An antibody approaching this site must cover aromatic and aliphatic side chains mixed with acidic and basic ones, spread over helices, loops and short strands. Covering a nonpolar surface usually pays, but taking water away from a charge costs energy unless a suitable partner replaces it. The target is archaeal ribonuclease P protein component 4.

Target sequence: MSQKLAEERIRILFEEAEKRPQYAERYLKLAEKIGMRTEISIPRDLEKKYCSECYTVLRPGDNCKVRINSKNKIVEYKCLECGNTARHGYQ

Starting antibody Fv: VH: EVQLVQSGAEVKKPGESLKISCKGSGYSSTSYWIGWVRQMPGKGLEWMGIIYLSDSDTRYSPSFQGQVTISADKSISTAYLQWSSLKASDTAMYYCARTTPSSLIMKFWGQGTLVTVSS VL: DIVMTQSPDSLAVSLGERATINCKSSQSLLIELAEDSTLAWYQQKPGQPPKLLIYWVSDRYSGVPDRFSGSGSGTDFTLTISSLQAEDVAVYYCQQYYTYVSTFGQGTKVEIK

Structure prediction before any mutation:
Amino acid sequence: MSQKLAEERIRILFEEAEKRPQYAERYLKLAEKIGMRTEISIPRDLEKKYCSECYTVLRPGDNCKVRINSKNKIVEYKCLECGNTARHGYQ
Amino acid sequence: EVQLVQSGAEVKKPGESLKISCKGSGYSSTSYWIGWVRQMPGKGLEWMGIIYLSDSDTRYSPSFQGQVTISADKSISTAYLQWSSLKASDTAMYYCARTTPSSLIMKFWGQGTLVTVSS
Amino acid sequence: DIVMTQSPDSLAVSLGERATINCKSSQSLLIELAEDSTLAWYQQKPGQPPKLLIYWVSDRYSGVPDRFSGSGSGTDFTLTISSLQAEDVAVYYCQQYYTYVSTFGQGTKVEIK
């Protein structure tokens, strides 16, 4: 499987996880396995969409709190399901 | 550290109403389902229904539709199971269980509430 | 209206021997994109609430010993306890979660012979 095809499959799994929340944990775990098999990272725009600890699709304002640290140019995504906080740089 | 604590055992007579509770702790979100499961004495597990705590979206087994009411109060992270008129055949252990928002699998279970309905 | 049927209803197995429990659904539980089926197994010991063992057919839940394994696809599923221990005496249930309306199998009681 090419890395280009692998990324396309990963994006489909993320889209379906949003449509089918009852399958989201499985879809997101499968996306990570595809990335590991093909040696690609989950795309940066998708990394913000889920909690990598509990595999919840994140919806800011609902199950996720978003905080901006302007000083360090970081956005924090706190998963309200498990308490995990992910930090992402921005410019 | 996720805990589901159910209300205490109940002894009731036929025709009485009852509302039992399942209170969750260890999470701050209300974006999850609570399910109710009946187990009659000496019998297996029966899936009754689930409720999404944040918006009260409720789904029932066809066998229990119209027989019980499942409801929630998200401000106190609590789900309820309610009968308007109990029957002797309602005598059972009732479990609540929590799914995650990303699956319908019952990962966390309450301790159970024994309901006895007898004359 | 998915019916889950387990066999046998009861099973007696010597300590250290293999226990095998079957579960059959009235329709396929396969989710094509997931490449797997919506089937879980639970253990219930006397006087305790049920406990999740396995989900998505073969994925062990956290803390579940390796002697528990699941297999199958579509409509036919199996729970295997490779070397029965005394603490494994329980009733075992399969569950389908193919839709938001779920069902359990009738249960299989496992005892020590």

All structures and changes in binding here come from computation, and none is measured. Numbering runs sequentially along each chain. Binder residues are labelled heavy or light, and unlabelled residues belong to the target. Each mutant is made from the incumbent, the best design so far, and compared with it.

## Light 36, serine

How should light D36->S rank against the incumbent, here the starting design? Far above it in predicted binding.

In CDR-L1, light D36 packs against the helical residue R26 and forms a salt bridge with it. Serine only grazes R26, while neighboring light E35 gains a backbone hydrogen bond to it, and heavy Y27 loses its packing on E81. Light D59 already pairs with R26 in the starting design, so a second carboxylate may be worth less than room for the loop to settle. The swap is carried forward.

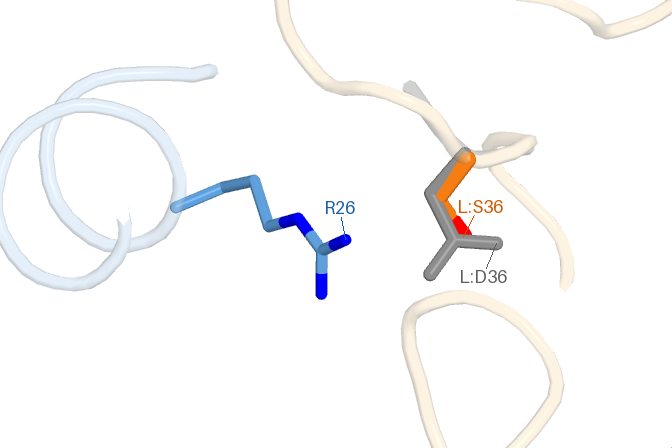
Light D36->S beside target R26, with the old side chain gray, the new one orange and target residues blue. Dashes in these pictures mark polar contacts in a single prediction; the description keeps to bonds found in a majority of the models.

## Light 36, threonine

Is light S36->T a stronger binder than the incumbent? No, it is predicted to be weaker.

The added methyl group restores packing on R26, while heavy S102 loses its packing on A24. Both aspartate and threonine press on R26 and both trail serine, which suggests that this position should leave the arginine space.

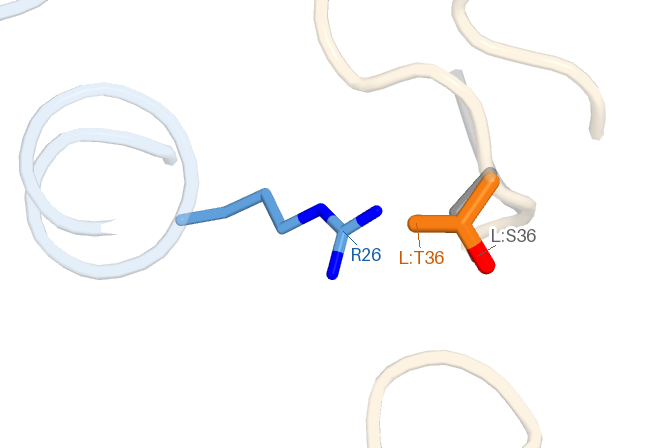
Light S36->T beside target R26.

## Light 34, isoleucine

Is light A34->I predicted to bind more strongly? No, it appears to bind far more weakly.

Light A34 rests on Y27 and hydrogen-bonds to R26 through its backbone. Isoleucine packs on both but loses that bond. The bond from light E35 to R26 also goes, as do those from heavy S102 and light Y55 to E25. The branched side chain probably props the loop away from the helix.

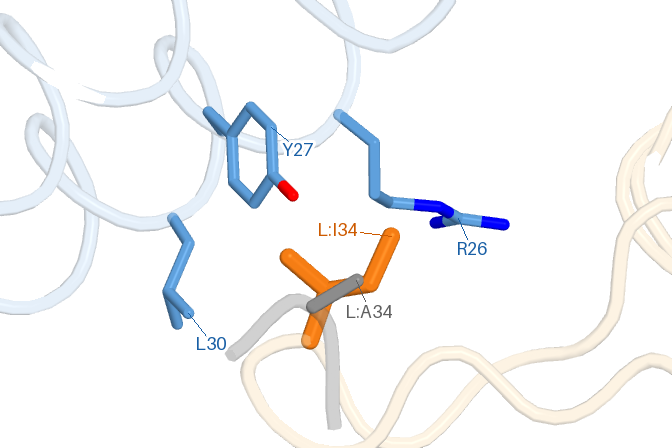
Light A34->I with target R26, Y27 and L30.

## Light 38, tyrosine

Can light T38->Y be made without losing binding? No, binding is expected to drop sharply.

Light T38, in CDR-L1, packs on Y23. The tyrosine mutant yields no reliable model of the complex, so its contacts cannot be read. The ring may simply be too large for the space.

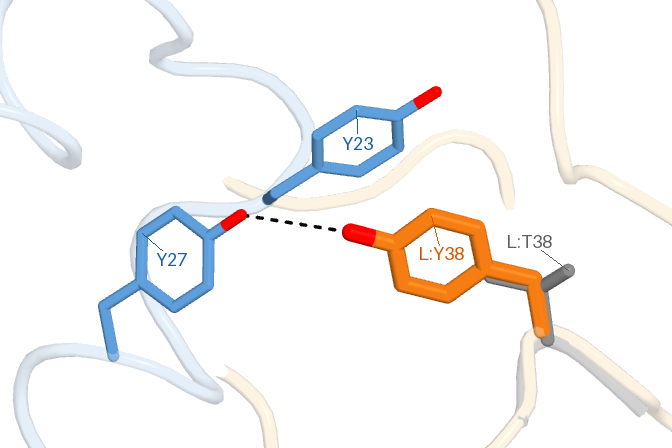
Light T38->Y with target Y23 and Y27.

## Heavy 102, tyrosine

Where should heavy S102->Y rank? Below the incumbent in predicted binding.

In CDR-H3, heavy S102 packs on A24 and E25 and shares a backbone-to-backbone hydrogen bond with E25. Tyrosine keeps A24, reaches P21, T56 and V57, and hydrogen-bonds to R59. However, the E25 contacts vanish, and heavy P101 leaves T56. The wider reach apparently cannot replace a close backbone fit.

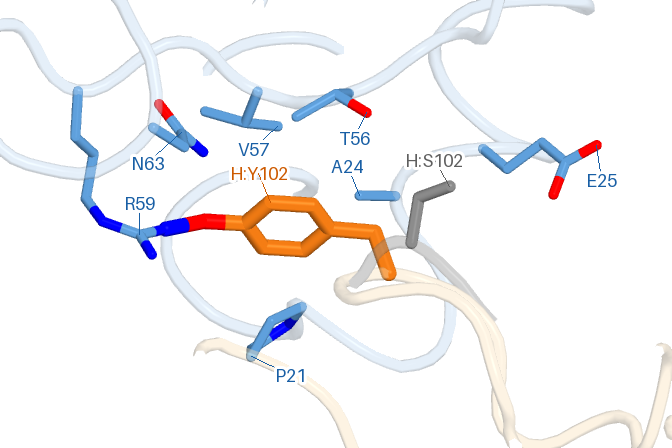
Heavy S102->Y among target P21, A24, E25, T56, V57 and R59.

## Heavy 101, valine

Does heavy P101->V make a stronger binder? No, the prediction is weaker binding.

This CDR-H3 proline packs on the loop residues T56 and E81. Valine loses both and merely brushes P21, Q22 and R59. New contacts appear elsewhere, from heavy Y27 to G83, heavy S31 to N63 and heavy Y52 to R59, but they seem not to repay the loss.

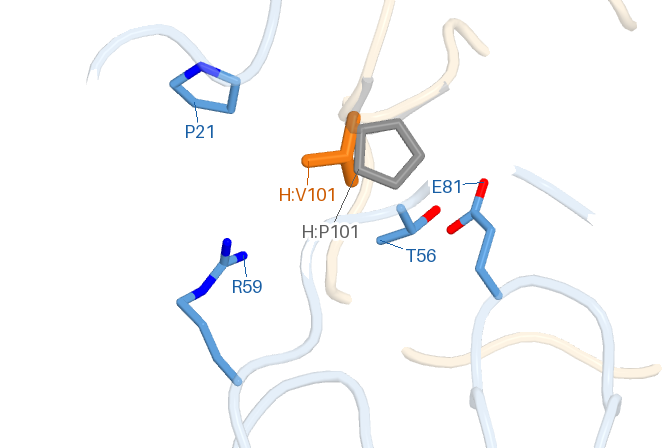
Heavy P101->V with target P21, T56, R59 and E81.

## Heavy 31, phenylalanine

Is heavy S31->F predicted to bind more strongly? Yes, it appears to.

Heavy S31, in CDR-H1, hardly reaches D62 and N63. Phenylalanine packs on both and on L80 and E81, plausibly covering loop surface that serine leaves open. Heavy S29 gains a hydrogen bond to the L80 backbone, and heavy S102 trades packing on A24 for T56, which heavy P101 gives up. The gain comes despite a lost salt bridge between heavy R98 and E81. This mutant becomes the incumbent.

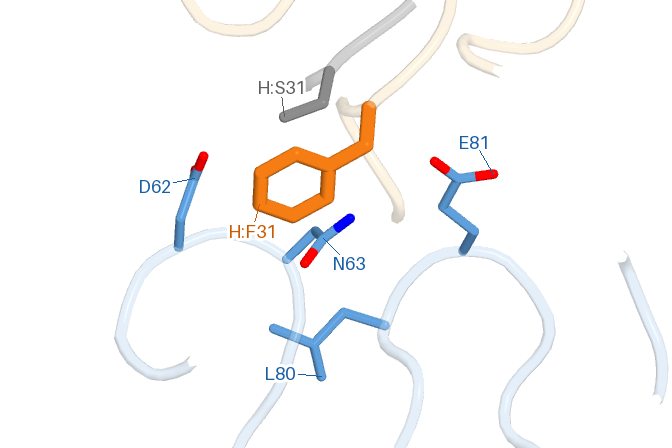
Heavy S31->F with target D62, N63, L80 and E81.

## Heavy 27, phenylalanine

Can heavy Y27->F be made without losing binding? No, predicted binding falls.

This CDR-H1 tyrosine makes only glancing contact with C82, and without the hydroxyl the ring has no consistent partner on the target. So small a change in contacts does not explain the result.

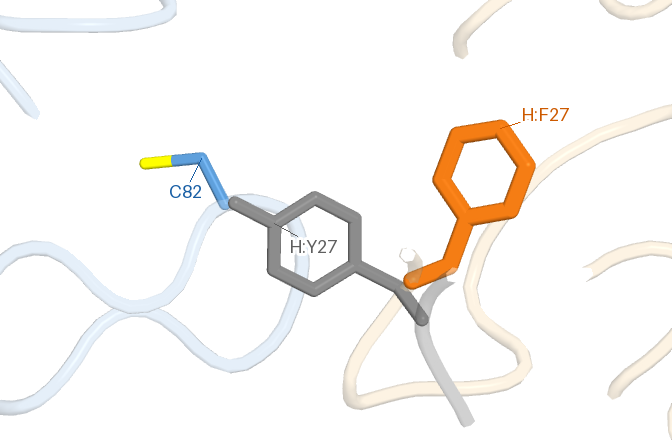
Heavy Y27->F near target C82.

## Light 33, isoleucine

How should light L33->I rank? About level with the incumbent in predicted binding.

Light L33 lies on a helical patch formed by I12, L13, E16 and Y27. Isoleucine retains only E16 and Y27, so reaching the other two seems dispensable. With no clear gain, leucine stays.

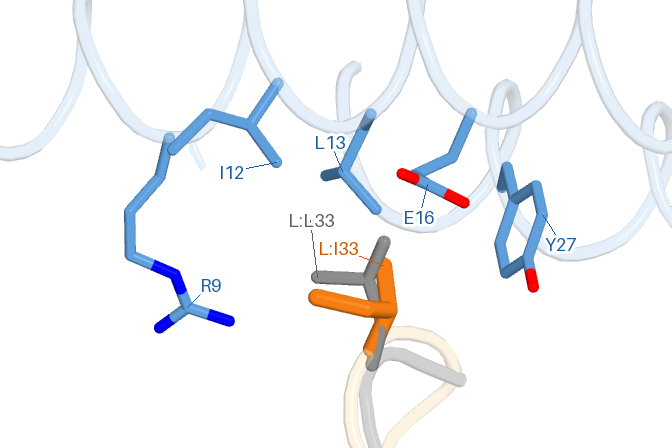
Light L33->I with target I12, L13, E16 and Y27.

## Heavy 101, serine

Is heavy P101->S a stronger binder than the incumbent? Yes, it is modelled as stronger.

The proline now packs only on E81. Serine hydrogen-bonds to T56 and E81 and adds a bond to E81 from its backbone. Its hydroxyl and backbone NH are donors that proline lacks, and likely suit this polar spot. Heavy S29 also gains packing on E81, and heavy S102 regains A24. The swap is kept.

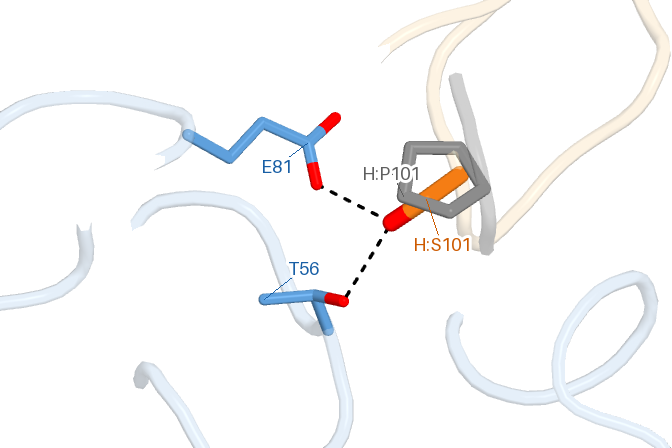
Heavy P101->S with target T56 and E81.

## Heavy 31, methionine

Is heavy F31->M predicted to bind more strongly? No, it appears to bind more weakly.

Methionine preserves the packing on D62 and N63 but loses L80 and E81. Like serine, it fails to span both loops, which suggests that the broad, rigid ring matters beyond simple hydrophobicity.

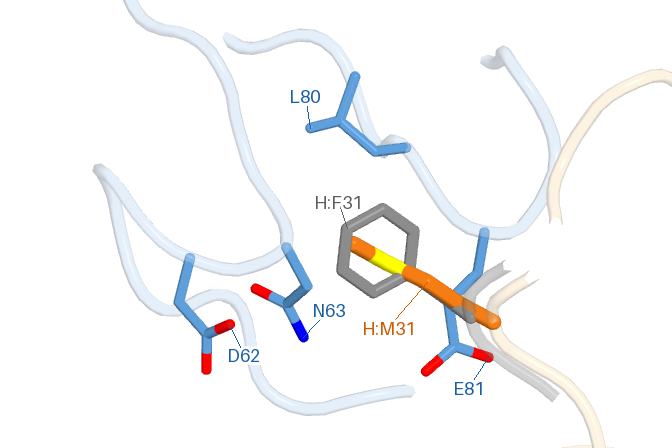
Heavy F31->M with target D62, N63, L80 and E81.

## Heavy 29, alanine

Can heavy S29->A be made without losing binding? Yes, binding is expected to hold roughly steady.

Heavy S29 hydrogen-bonds to the backbone of L80 and E81 and packs on E81. Alanine makes no lasting contact, but heavy S28 takes up packing on E81. That may compensate, or the bonds may be worth little more than bonds to water. The incumbent stands.

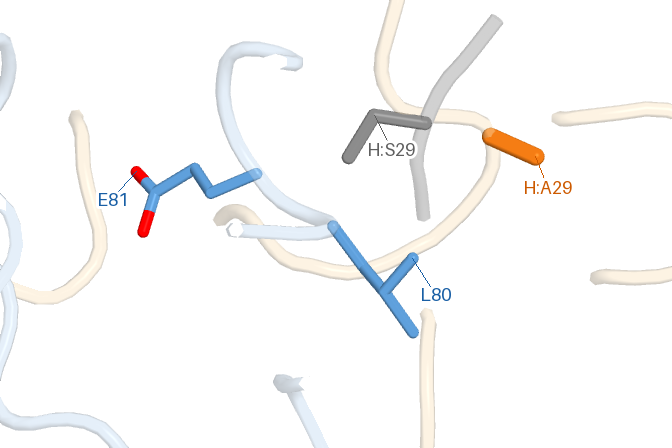
Heavy S29->A beside target L80 and E81.

## Heavy 101, aspartate

Where should heavy S101->D rank? Far below the incumbent in predicted binding.

Aspartate forms a salt bridge with R59, but forfeits serine's hydrogen bonds to T56 and E81 and puts a negative charge near E81. Heavy S29 and heavy F31 also lose their E81 contacts, though light Y55 gains a bond to E25. Repulsion probably unsettles the whole cluster around this glutamate.

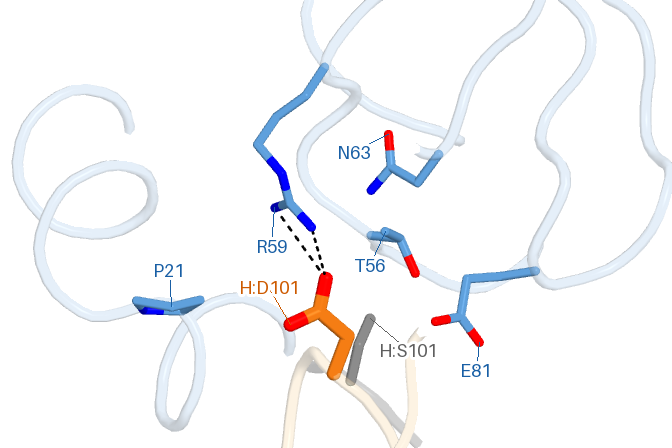
Heavy S101->D with target T56, R59 and E81.

## Heavy 101, asparagine

Does heavy S101->N make a stronger binder? No, it is computed to be weaker.

Asparagine also loses the bonds to T56 and E81, making a backbone-to-backbone bond with Q22 instead. Heavy S29 loses its bond to E81, and heavy S102 its packing on A24. Since this neutral residue also falls short, though by less than aspartate, size probably matters alongside charge.

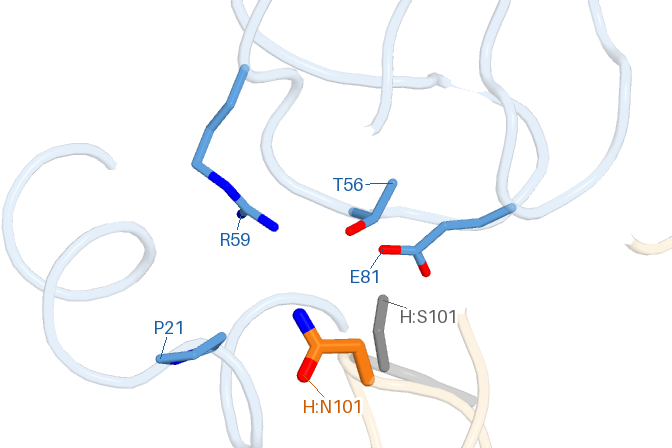
Heavy S101->N with target P21, T56, R59 and E81.

## Heavy 103, glycine

Is heavy S103->G predicted to bind more strongly? No, it appears to bind far more weakly.

Heavy S103 only skims P21, Q22 and E25, and glycine still skims the first two. The larger changes lie elsewhere: heavy S102 loses its backbone bond with E25, and heavy S29 and heavy F31 lose contacts with E81, although heavy Y27 gains a bond to its backbone. Glycine's flexibility may loosen the CDR-H3 shape that supports the interface.

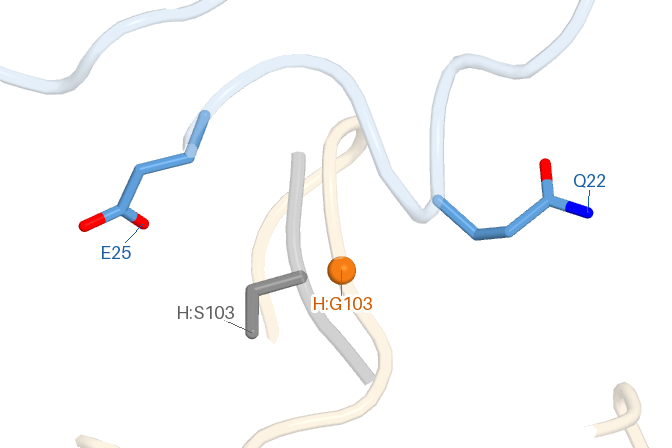
Heavy S103->G near target Q22 and E25.

## Heavy 102, tryptophan

Can heavy S102->W be made without losing binding? No, a large drop is predicted.

Heavy S102 now packs on A24, E25 and T56, pairs backbones with E25, and hydrogen-bonds to the backbone of C54 and Y55. Tryptophan exchanges all this for packing on P21 and Q22. Heavy S101 loses its bond to T56, heavy S29 its bond to E81, and heavy L104 its packing on Q22. As with tyrosine, the ring seems too big for serine's niche.

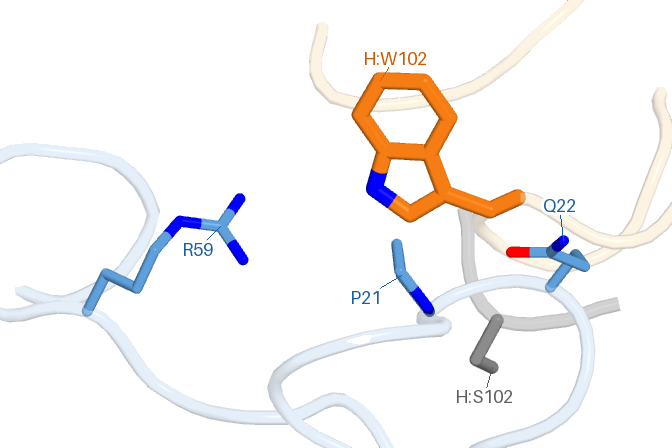
Heavy S102->W with target P21, Q22 and R59, the old binder laid onto the new pose.

## Light 97, isoleucine

How should light Y97->I rank? About level with the incumbent in predicted binding.

Either residue at this CDR-L3 position is at the very edge of contact with Y23. Around E81, heavy Y32 and heavy R98 gain contacts while heavy S29 and heavy F31 lose them, and heavy S102 adds a backbone bond with A24. These distant shifts may cancel, and the swap is not kept.

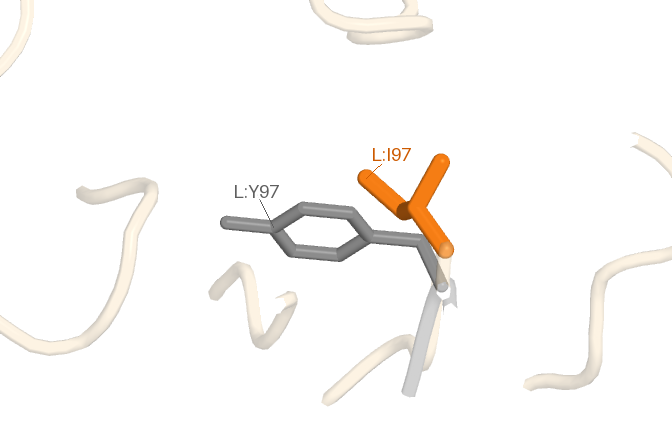
Light Y97->I, with no target residue close enough to draw.

## What the target favors

The best design carries light D36->S, heavy S31->F and heavy P101->S. It is predicted to bind far better than the start, with a confidently modelled interface.

Final Fv: VH: EVQLVQSGAEVKKPGESLKISCKGSGYSSTFYWIGWVRQMPGKGLEWMGIIYLSDSDTRYSPSFQGQVTISADKSISTAYLQWSSLKASDTAMYYCARTTSSSLIMKFWGQGTLVTVSS VL: DIVMTQSPDSLAVSLGERATINCKSSQSLLIELAESSTLAWYQQKPGQPPKLLIYWVSDRYSGVPDRFSGSGSGTDFTLTISSLQAEDVAVYYCQQYYTYVSTFGQGTKVEIK

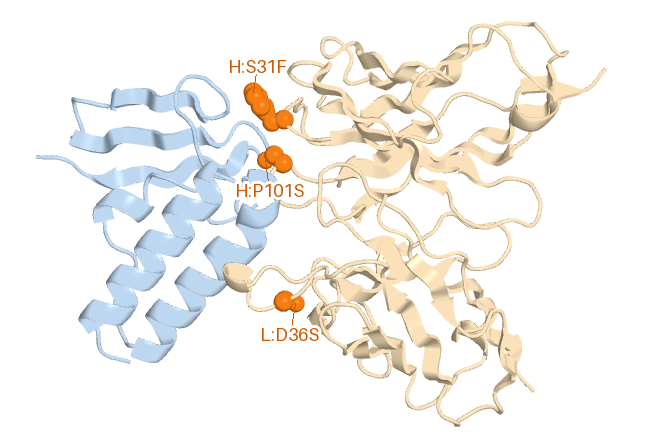
The final complex, with the target pale blue, the binder pale orange and side chains that differ from the start as orange spheres.

On the target's loops, the predictions favor an aromatic ring at heavy 31, spanning D62, N63, L80 and E81, and a small hydrogen-bond donor at heavy 101 for T56 and E81. They favor serine at heavy 102, tucked between the helix and the loop around Y55, along with serine at heavy 103 and tyrosine at heavy 27.

On the helices, they favor compact residues in CDR-L1: alanine at light 34, serine at light 36 and threonine at light 38. The final model also has light W56 on Y23 and R26, and salt bridges from light E35 to R9, light D59 to R26 and heavy K107 to E25, though no swap tests these. Light 33, light 97 and heavy 29 tolerate the replacements tried.

The predictions disfavor bulk at heavy 102, light 34 and light 38, glycine at heavy 103, and an acid at heavy 101 beside E81. Here a new salt bridge or extra packing is a poor trade when it displaces close-fitting hydrogen bonds.